The target is an HTH LytTR-type domain-containing protein from Draconibacterium.

Target sequence: MQRIIITTARYSELVNTQTIVYCKAEGSYTRLVLENNKQILISRNLSWLENFIESSLFIRPHRSFLVNLGYINRVFVNEGKIGLTKGVDIPVSRYKSKQVLEALHKFCLE

Starting nanobody sequence: QVQLVESGGGSVQAGGSLRLSCAASGSVSSFALMGWFRQAPGKEREGVAALLVGNGATYYADSVKGRFTVSLDNAKNTVYLQMNSLKPEDTALYYCAALRPRDDVIRVREDDFYWGQGTQVTVSA

Predicted complex (target, then binder):
Amino acid sequence: MQRIIITTARYSELVNTQTIVYCKAEGSYTRLVLENNKQILISRNLSWLENFIESSLFIRPHRSFLVNLGYINRVFVNEGKIGLTKGVDIPVSRYKSKQVLEALHKFCLE
Amino acid sequence: QVQLVESGGGSVQAGGSLRLSCAASGSVSSFALMGWFRQAPGKEREGVAALLVGNGATYYADSVKGRFTVSLDNAKNTVYLQMNSLKPEDTALYYCAALRPRDDVIRVREDDFYWGQGTQVTVSA
Repeated sequence: MQRIIITTARYSELVNTQTIVYCKAEGSYTRLVLENNKQILISRNLSWLENFIESSLFIRPHRSFLVNLGYINRVFVNEGKIGLTKGVDIPVSRYKSKQVLEALHKFCLE
Repeated sequence: QVQLVESGGGSVQAGGSLRLSCAASGSVSSFALMGWFRQAPGKEREGVAALLVGNGATYYADSVKGRFTVSLDNAKNTVYLQMNSLKPEDTALYYCAALRPRDDVIRVREDDFYWGQGTQVTVSA
């Protein structure tokens, strides 16, 4: 179980990475969406965060999204997207479809 | 360059209380996180309580919630662990630990902590 500390100009927060539902690229910033609907904006791009977490729990289905496998509810194969348990749909780039399905299959068998 | 010195350990009967202190050689305001870990014989070291220095938020292991309180005195550069309603299973070597902020996003990893030498707590039935 990995924990991280995120510090902004006014605020610090201890985050268990398992509670992150997904992360969205917003220019040079990344928005973390937590399971309690809290959102945190960090001054790091999404690629940095993907490498920083170093967790098989997360996958990058699209250049703009990093997603926690534990919150994926549905896969919409013909529409190129995945649905999360909170009703959020995440696009899957055509270059990532195989990787997403393989990761999800491995996650469900474990 | 950072020294953490625990004190306040000892022996107590079940139901009793102890207060541990951890004095830091430098300013505690320079840390992101301060807290307490414990290790019983033959077991892995486990987190007990922690405090985010920047906003004072506290975190506890489920086994100690409601019984233990972590607090910080910035003027004395000291973090405390108040332990009430002690149980035999609380018997362990208690370590003070501190994590220095190096970035706006940091991992909480034991390898990055400054550690004290530990203070023994023994709770007899």

All structures and changes in binding described here were computed, and none was checked by measurement.

The first mutant carried Ala57→Asn + Arg107→Ile in the nanobody's CDR2 and CDR3 (numbering is sequential along each chain). Predicted binding was far weaker than for the starting design. Ala57 had made no steady contact, but Arg107 had lain against target Phe52, hydrogen-bonded to its backbone and formed a salt bridge with target Glu54. An isoleucine side chain can make neither polar interaction, though the mutant could not be placed reliably enough to confirm a cause. The starting design remained the baseline.

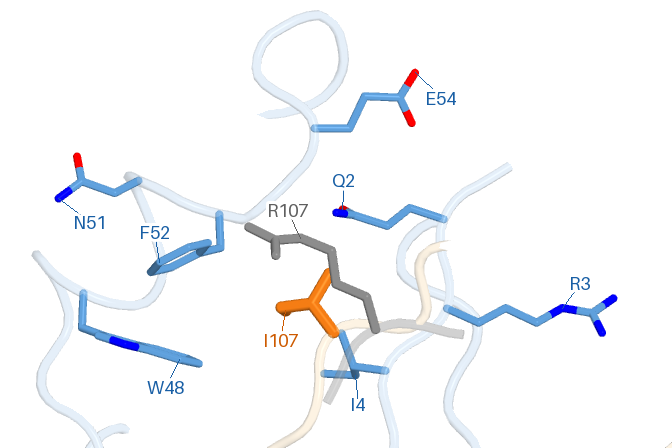
Arg107→Ile near target Phe52 and Glu54, with the old side chain gray, the new one orange and target residues blue. Dashes in these pictures mark polar contacts in a single prediction; only those that persist from model to model count as bonds in the text.

Asn55→Tyr + Arg107→Lys was computed to be favorable. In CDR2, Asn55 had hydrogen-bonded to the backbone of target Ser12, whereas the tyrosine lay against target Thr7, Tyr11 and Ser12. Lys107 kept both interactions with target Phe52 but lost the salt bridge. The ring's broader contact may have outweighed that loss, although neither substitution was tested alone. Both entered the baseline.

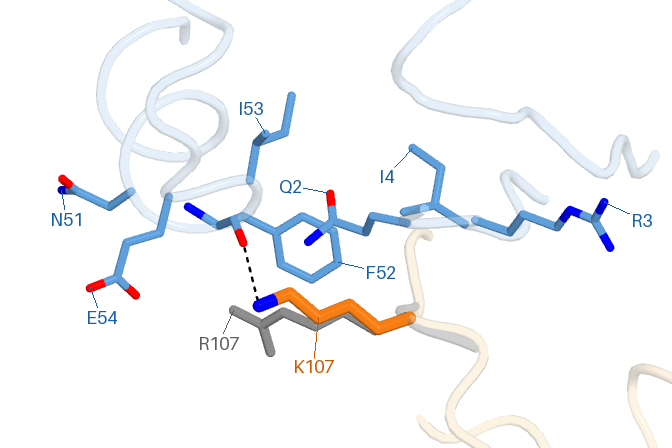
Arg107→Lys beside target Asn51, Phe52, Ile53 and Glu54.

With Tyr55→Trp + Asp104→Met, the modelled interface deteriorated sharply. Asp104 in CDR3 had paired its backbone with that of target Thr7 and its charge with target Arg44. Methionine cannot form that salt bridge, and tryptophan needs more room than tyrosine. Either could have mattered, but no dependable structure of the complex emerged, and the baseline was kept.

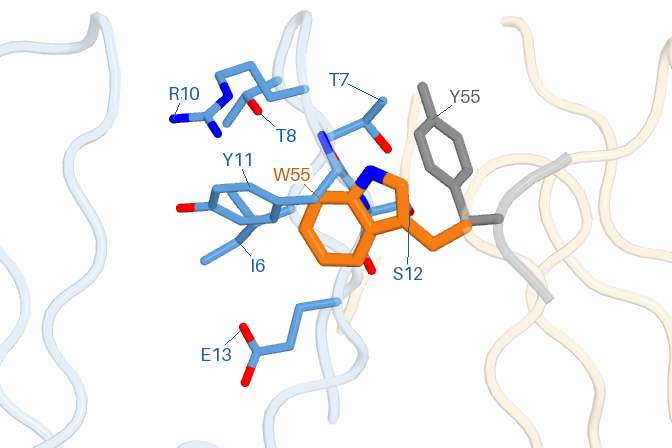
Tyr55→Trp laid onto the earlier design's pose, near target Thr7, Tyr11 and Ser12.

Arg100→Glu + Ile106→Gln, both in CDR3, strengthened predicted binding. Position 100 had no steady contact before or after. Gln106 kept the backbone hydrogen bond to target Ile5, which needs no particular side chain, but gave up the isoleucine's packing against that residue. These contacts do not explain the gain. The pair was carried forward into the baseline.

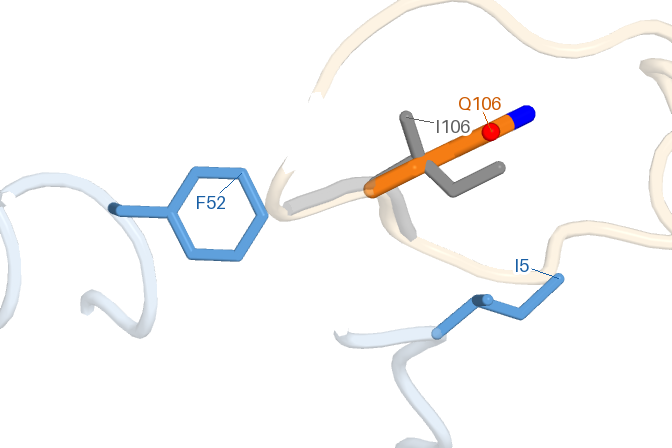
Ile106→Gln with target Ile5 and Phe52.

The next mutant, Asp103→Glu + Val108→Thr, was computed to be unfavorable. In CDR3, the longer Glu103 preserved a salt bridge with target Arg44. Val108 had rested on target Arg3, Ile4 and Ile5, and threonine added a second hydrogen bond to the Arg3 backbone while losing contact with Ile4. Threonine resembles valine with a hydroxyl in place of a methyl, so this strand may prefer a nonpolar partner, though the longer acid could also have contributed. Neither substitution was retained.

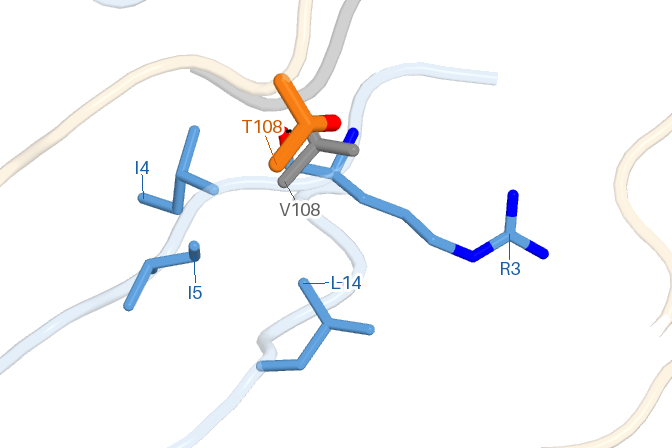
Val108→Thr among target Arg3, Ile4, Ile5 and Leu14.

For Tyr55→Arg + Tyr59→Leu, predicted binding was weaker. Arg55 still touched target Tyr11 and gained a salt bridge with target Glu13, but it lost contact with Ser12 and approached the target's positively charged Lys38. In the baseline, Tyr59 of CDR2 both touched target Leu14 and hydrogen-bonded to its backbone, and leucine kept only the nonpolar contact.

Elsewhere, nanobody Leu52 came away from target Ile5, while nanobody Ala32 and Val105 gained contacts with target Ile5 and Ile6, respectively. Charge repulsion and the lost interactions plausibly outweighed the new salt bridge. The baseline stood.

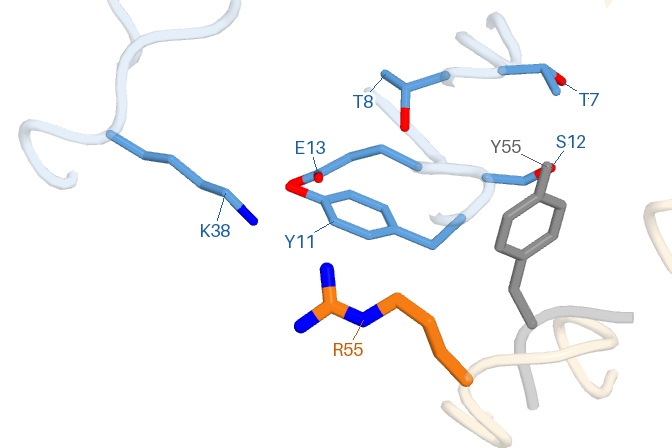
Tyr55→Arg with target Tyr11, Ser12, Glu13 and Lys38.

Leu52→Ile + Tyr59→Arg made the modelled interface much worse. Leu52 in CDR2 had covered Ile5, Ser12 and Glu13 on the target's strands. Isoleucine, which branches closer to the backbone, reached Ser12 and Leu14 instead, and Arg59 only grazed target Leu14. Shape may therefore matter as much as hydrophobicity at position 52, although the loss of the tyrosine's interactions could equally explain the result. The mutant was dropped.

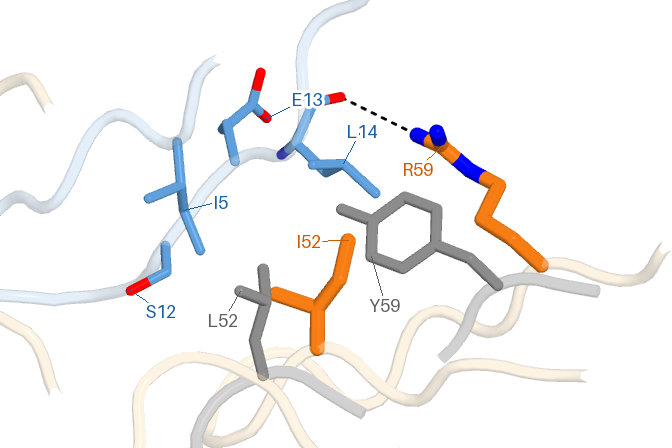
Leu52→Ile + Tyr59→Arg facing target Ile5, Ser12, Glu13 and Leu14.

Leu52→Lys + Gln106→Leu was computed to be strongly unfavorable. The mutant had no trustworthy placement on the target, so its contacts are unknown. Lysine would bring a charge to where leucine had covered target Ile5, and shielding a charge from water is usually costly. That is a reasonable suspect, but the effect of Leu106 could not be separated from it. The baseline was unchanged.

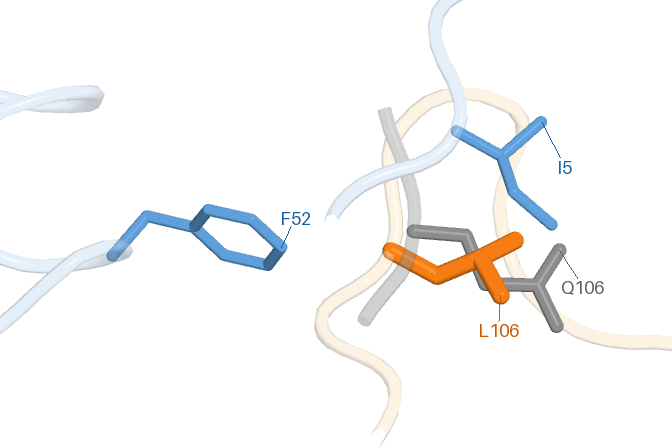
Gln106→Leu shown with target Ile5 and Phe52.

Tyr55→Asn + Lys107→Arg left predicted binding about the same. Asn55 exchanged the ring's contacts with target Tyr11 and Ser12 for its original hydrogen bond to the Ser12 backbone. Arg107 engaged target Phe52 as lysine had, without recovering the salt bridge to target Glu54. Reversing a previously favorable pair thus cost little, which suggests that its value depended on the surrounding sequence. The baseline kept Tyr55 and Lys107.

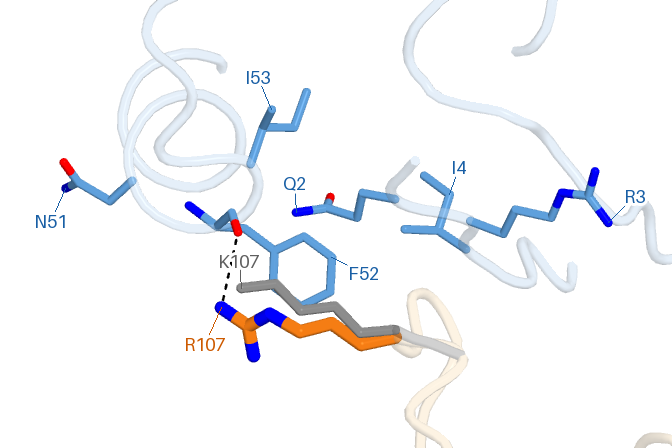
Lys107→Arg near target Gln2, Asn51, Phe52 and Ile53.

With Tyr55→Asn + Gln106→Leu, the modelled interface deteriorated. Asn55 again traded packing for a hydrogen bond to target Ser12. Leu106 kept the backbone bond to target Ile5 and added side-chain contact, and nanobody Val105 reached target Ile6, but nanobody Tyr59 lost its hydrogen bond to target Leu14. The extra nonpolar contact apparently did not make up for the changes in CDR2. Neither substitution was adopted.

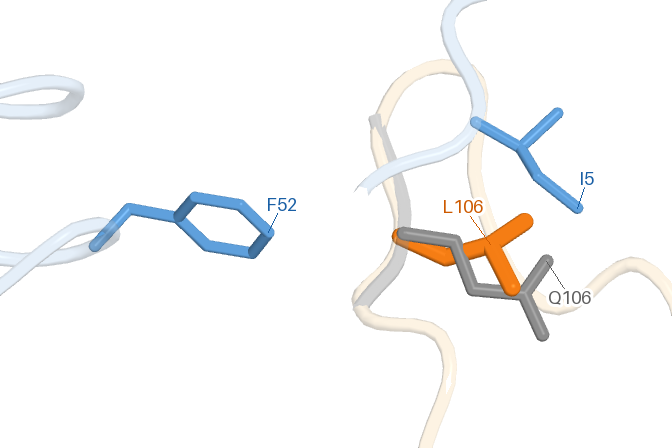
Gln106→Leu alongside target Ile5 and Phe52.

Leu52→Phe + Tyr55→Phe gave weaker predicted binding. Both rings kept their predecessors' contacts, with nanobody Phe52 adding target Leu14 and nanobody Phe55 adding target Arg10, so the contacts offer no clear explanation. Crowding at position 52 and the missing hydroxyl at position 55 are possibilities. Touching more residues did not improve the design, and the baseline stayed.

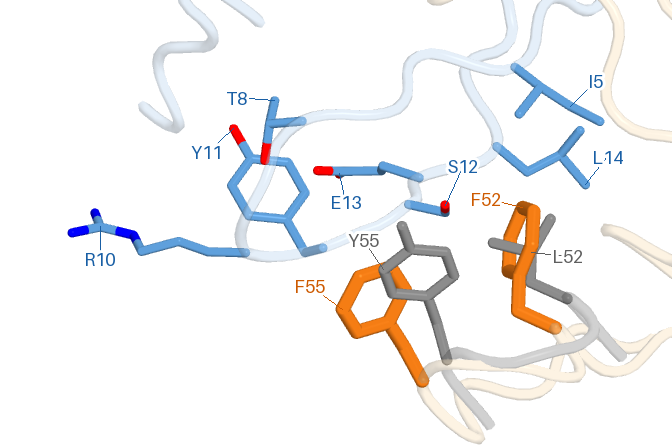
Leu52→Phe + Tyr55→Phe with target Ile5 and Arg10 through Leu14.

Tyr55→Asn + Lys107→Ile was computed to be unfavorable. Asn55 once more bonded to the backbone of target Ser12. Ile107 lay against target Gln2 and Phe52 but lacked lysine's hydrogen bond to the Phe52 backbone. This mutant differed only at position 107 from the one with Asn55 and Arg107, which had matched the baseline. That comparison implicates the isoleucine, probably because its side chain cannot donate a hydrogen bond. The baseline was retained.

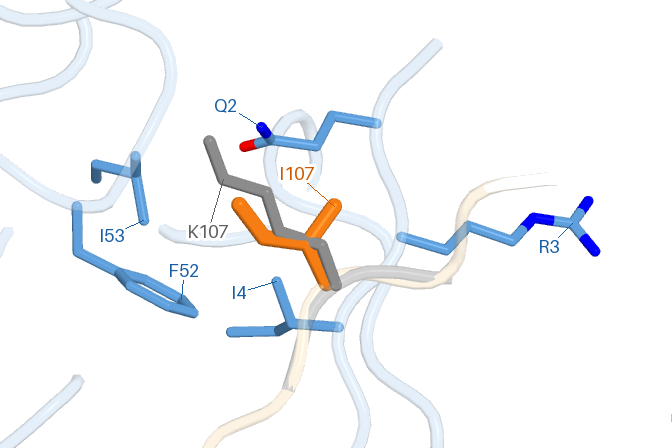
Lys107→Ile beside target Gln2, Phe52 and Ile53.

For Leu52→His + Tyr55→Asp, predicted binding fell steeply. His52 kept contact with target Ser12 but lost Ile5 and Glu13, and Asp55 found no steady partner. Nanobody Tyr59 also lost its hydrogen bond to target Leu14. These more polar side chains seem to have loosened CDR2 as a whole, and the aspartate may have been poorly suited to the vicinity of target Glu13. Both were discarded.

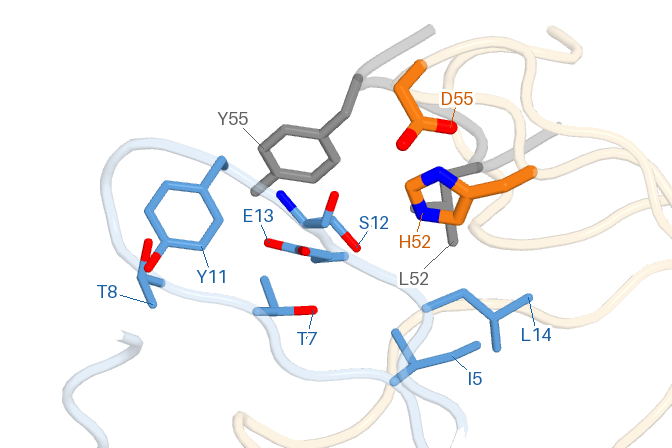
Leu52→His + Tyr55→Asp opposite target Ile5, Tyr11, Ser12 and Glu13.

With Gly54→Ala + Pro101→Leu, the modelled interface improved. Neither original residue had made steady contact, and the replacements made little: Ala54 in CDR2 brushed target Thr7 and Ser12, and Leu101 in CDR3 brushed Thr7. The larger change was at nanobody Tyr55, which gained hydrogen bonds to the backbone of target Thr8 and Ala9, along with contact with target Arg10.

Replacing glycine restricts a backbone, while replacing proline frees it, so the pair may have adjusted the loops and seated the tyrosine better. Their separate contributions are unknown, and both joined the baseline.

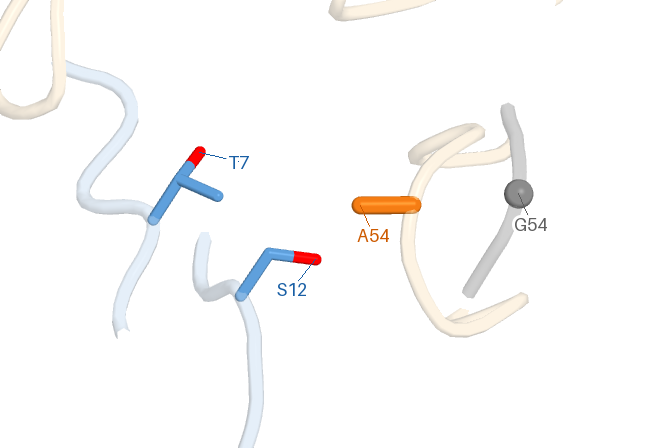
Gly54→Ala next to target Thr7 and Ser12.

Leu52→Tyr + Tyr55→Ala was computed to be highly unfavorable. Ala55 only skimmed target Ser12, giving up the hydrogen bonds and packing along the target loop from Thr8 to Tyr11. Tyr52 touched target Ile5, Ser12 and Leu14 but not Glu13. Nanobody Leu33 in CDR1 lost target Ile5, and nanobody Tyr59 lost both interactions with target Leu14. New contacts from nanobody Leu101 and Gln106 to target Thr7 and Ile5, respectively, apparently could not compensate. The baseline held.

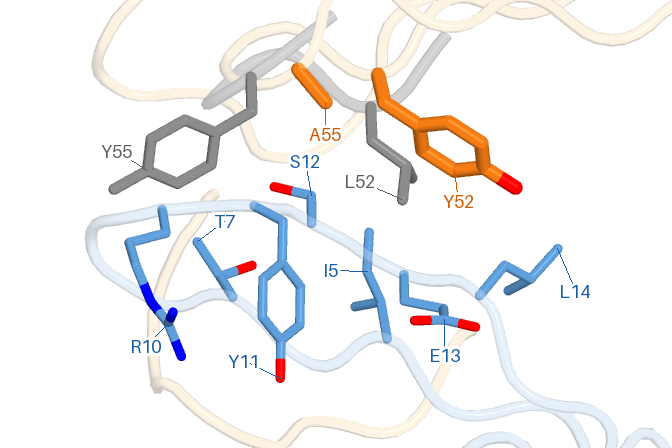
Leu52→Tyr + Tyr55→Ala with target Ile5, Thr7 and Arg10 through Leu14.

Leu52→Ile + Tyr59→Met led to far weaker predicted binding. Ile52 lost target Ile5 and Glu13 and scarcely reached Ser12 and Leu14. Met59 stayed against target Leu14 without the tyrosine's hydrogen bond. Nanobody Leu101 and Gln106 again gained contacts, but nanobody Leu33 lost target Ile5 and Tyr55 lost its bond to target Thr8. Both mutants containing Ile52 fared very poorly, yet both also removed Tyr59, so the cause cannot be assigned to one position. The baseline was kept.

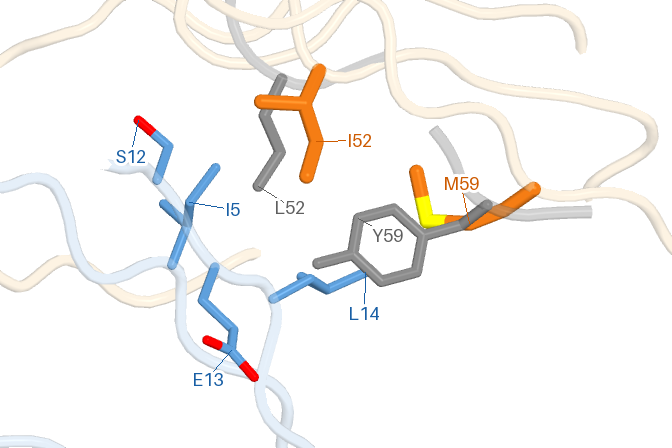
Leu52→Ile + Tyr59→Met near target Ile5, Ser12, Glu13 and Leu14.

The best design overall carried Gly54→Ala + Asn55→Tyr + Arg100→Glu + Pro101→Leu + Ile106→Gln + Arg107→Lys, and its predicted binding was far stronger than that of the starting nanobody. Its interface was modelled with confidence.

Final nanobody sequence: QVQLVESGGGSVQAGGSLRLSCAASGSVSSFALMGWFRQAPGKEREGVAALLVAYGATYYADSVKGRFTVSLDNAKNTVYLQMNSLKPEDTALYYCAALELRDDVQKVREDDFYWGQGTQVTVSA

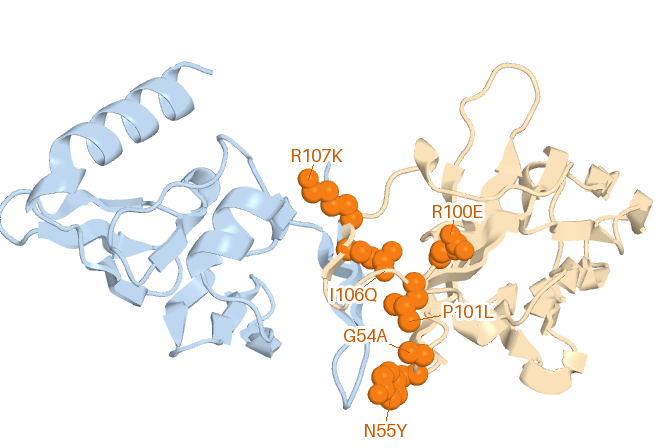
The whole final complex, with the target pale blue, the nanobody pale orange and the side chains that differ from the start as orange spheres.

Against this target, the predictions favor a CDR3 that runs along the target's first strand, with the backbones of nanobody residues 104, 106 and 108 bonded to target Thr7, Ile5 and Arg3. Nanobody Asp103 and Asp104 supply negative charge for target Arg44, and the nonpolar Val108 rests on the strand. Nanobody Val105 meets the hydrophobic patch of target Ile42, Trp48 and Phe52, and Leu33 of CDR1 covers target Ile5, though neither was varied. Position 107 is best served by a long hydrogen-bond donor, lysine or arginine, whereas position 106 need not be hydrophobic.

In CDR2, the predictions favor leucine at 52 against the target's strands and tyrosine at 59 to both touch and hydrogen-bond to target Leu14. They also favor tyrosine at 55, which engaged the target loop most fully alongside Ala54 and Leu101. Every mutant that replaced nanobody Leu52 or Tyr59 had weaker predicted binding, always with a second substitution present, so both are best preserved. The predictions also argue against isoleucine at 107 and, less directly, against a charged side chain at 52 or 55 or the loss of the acid at 104.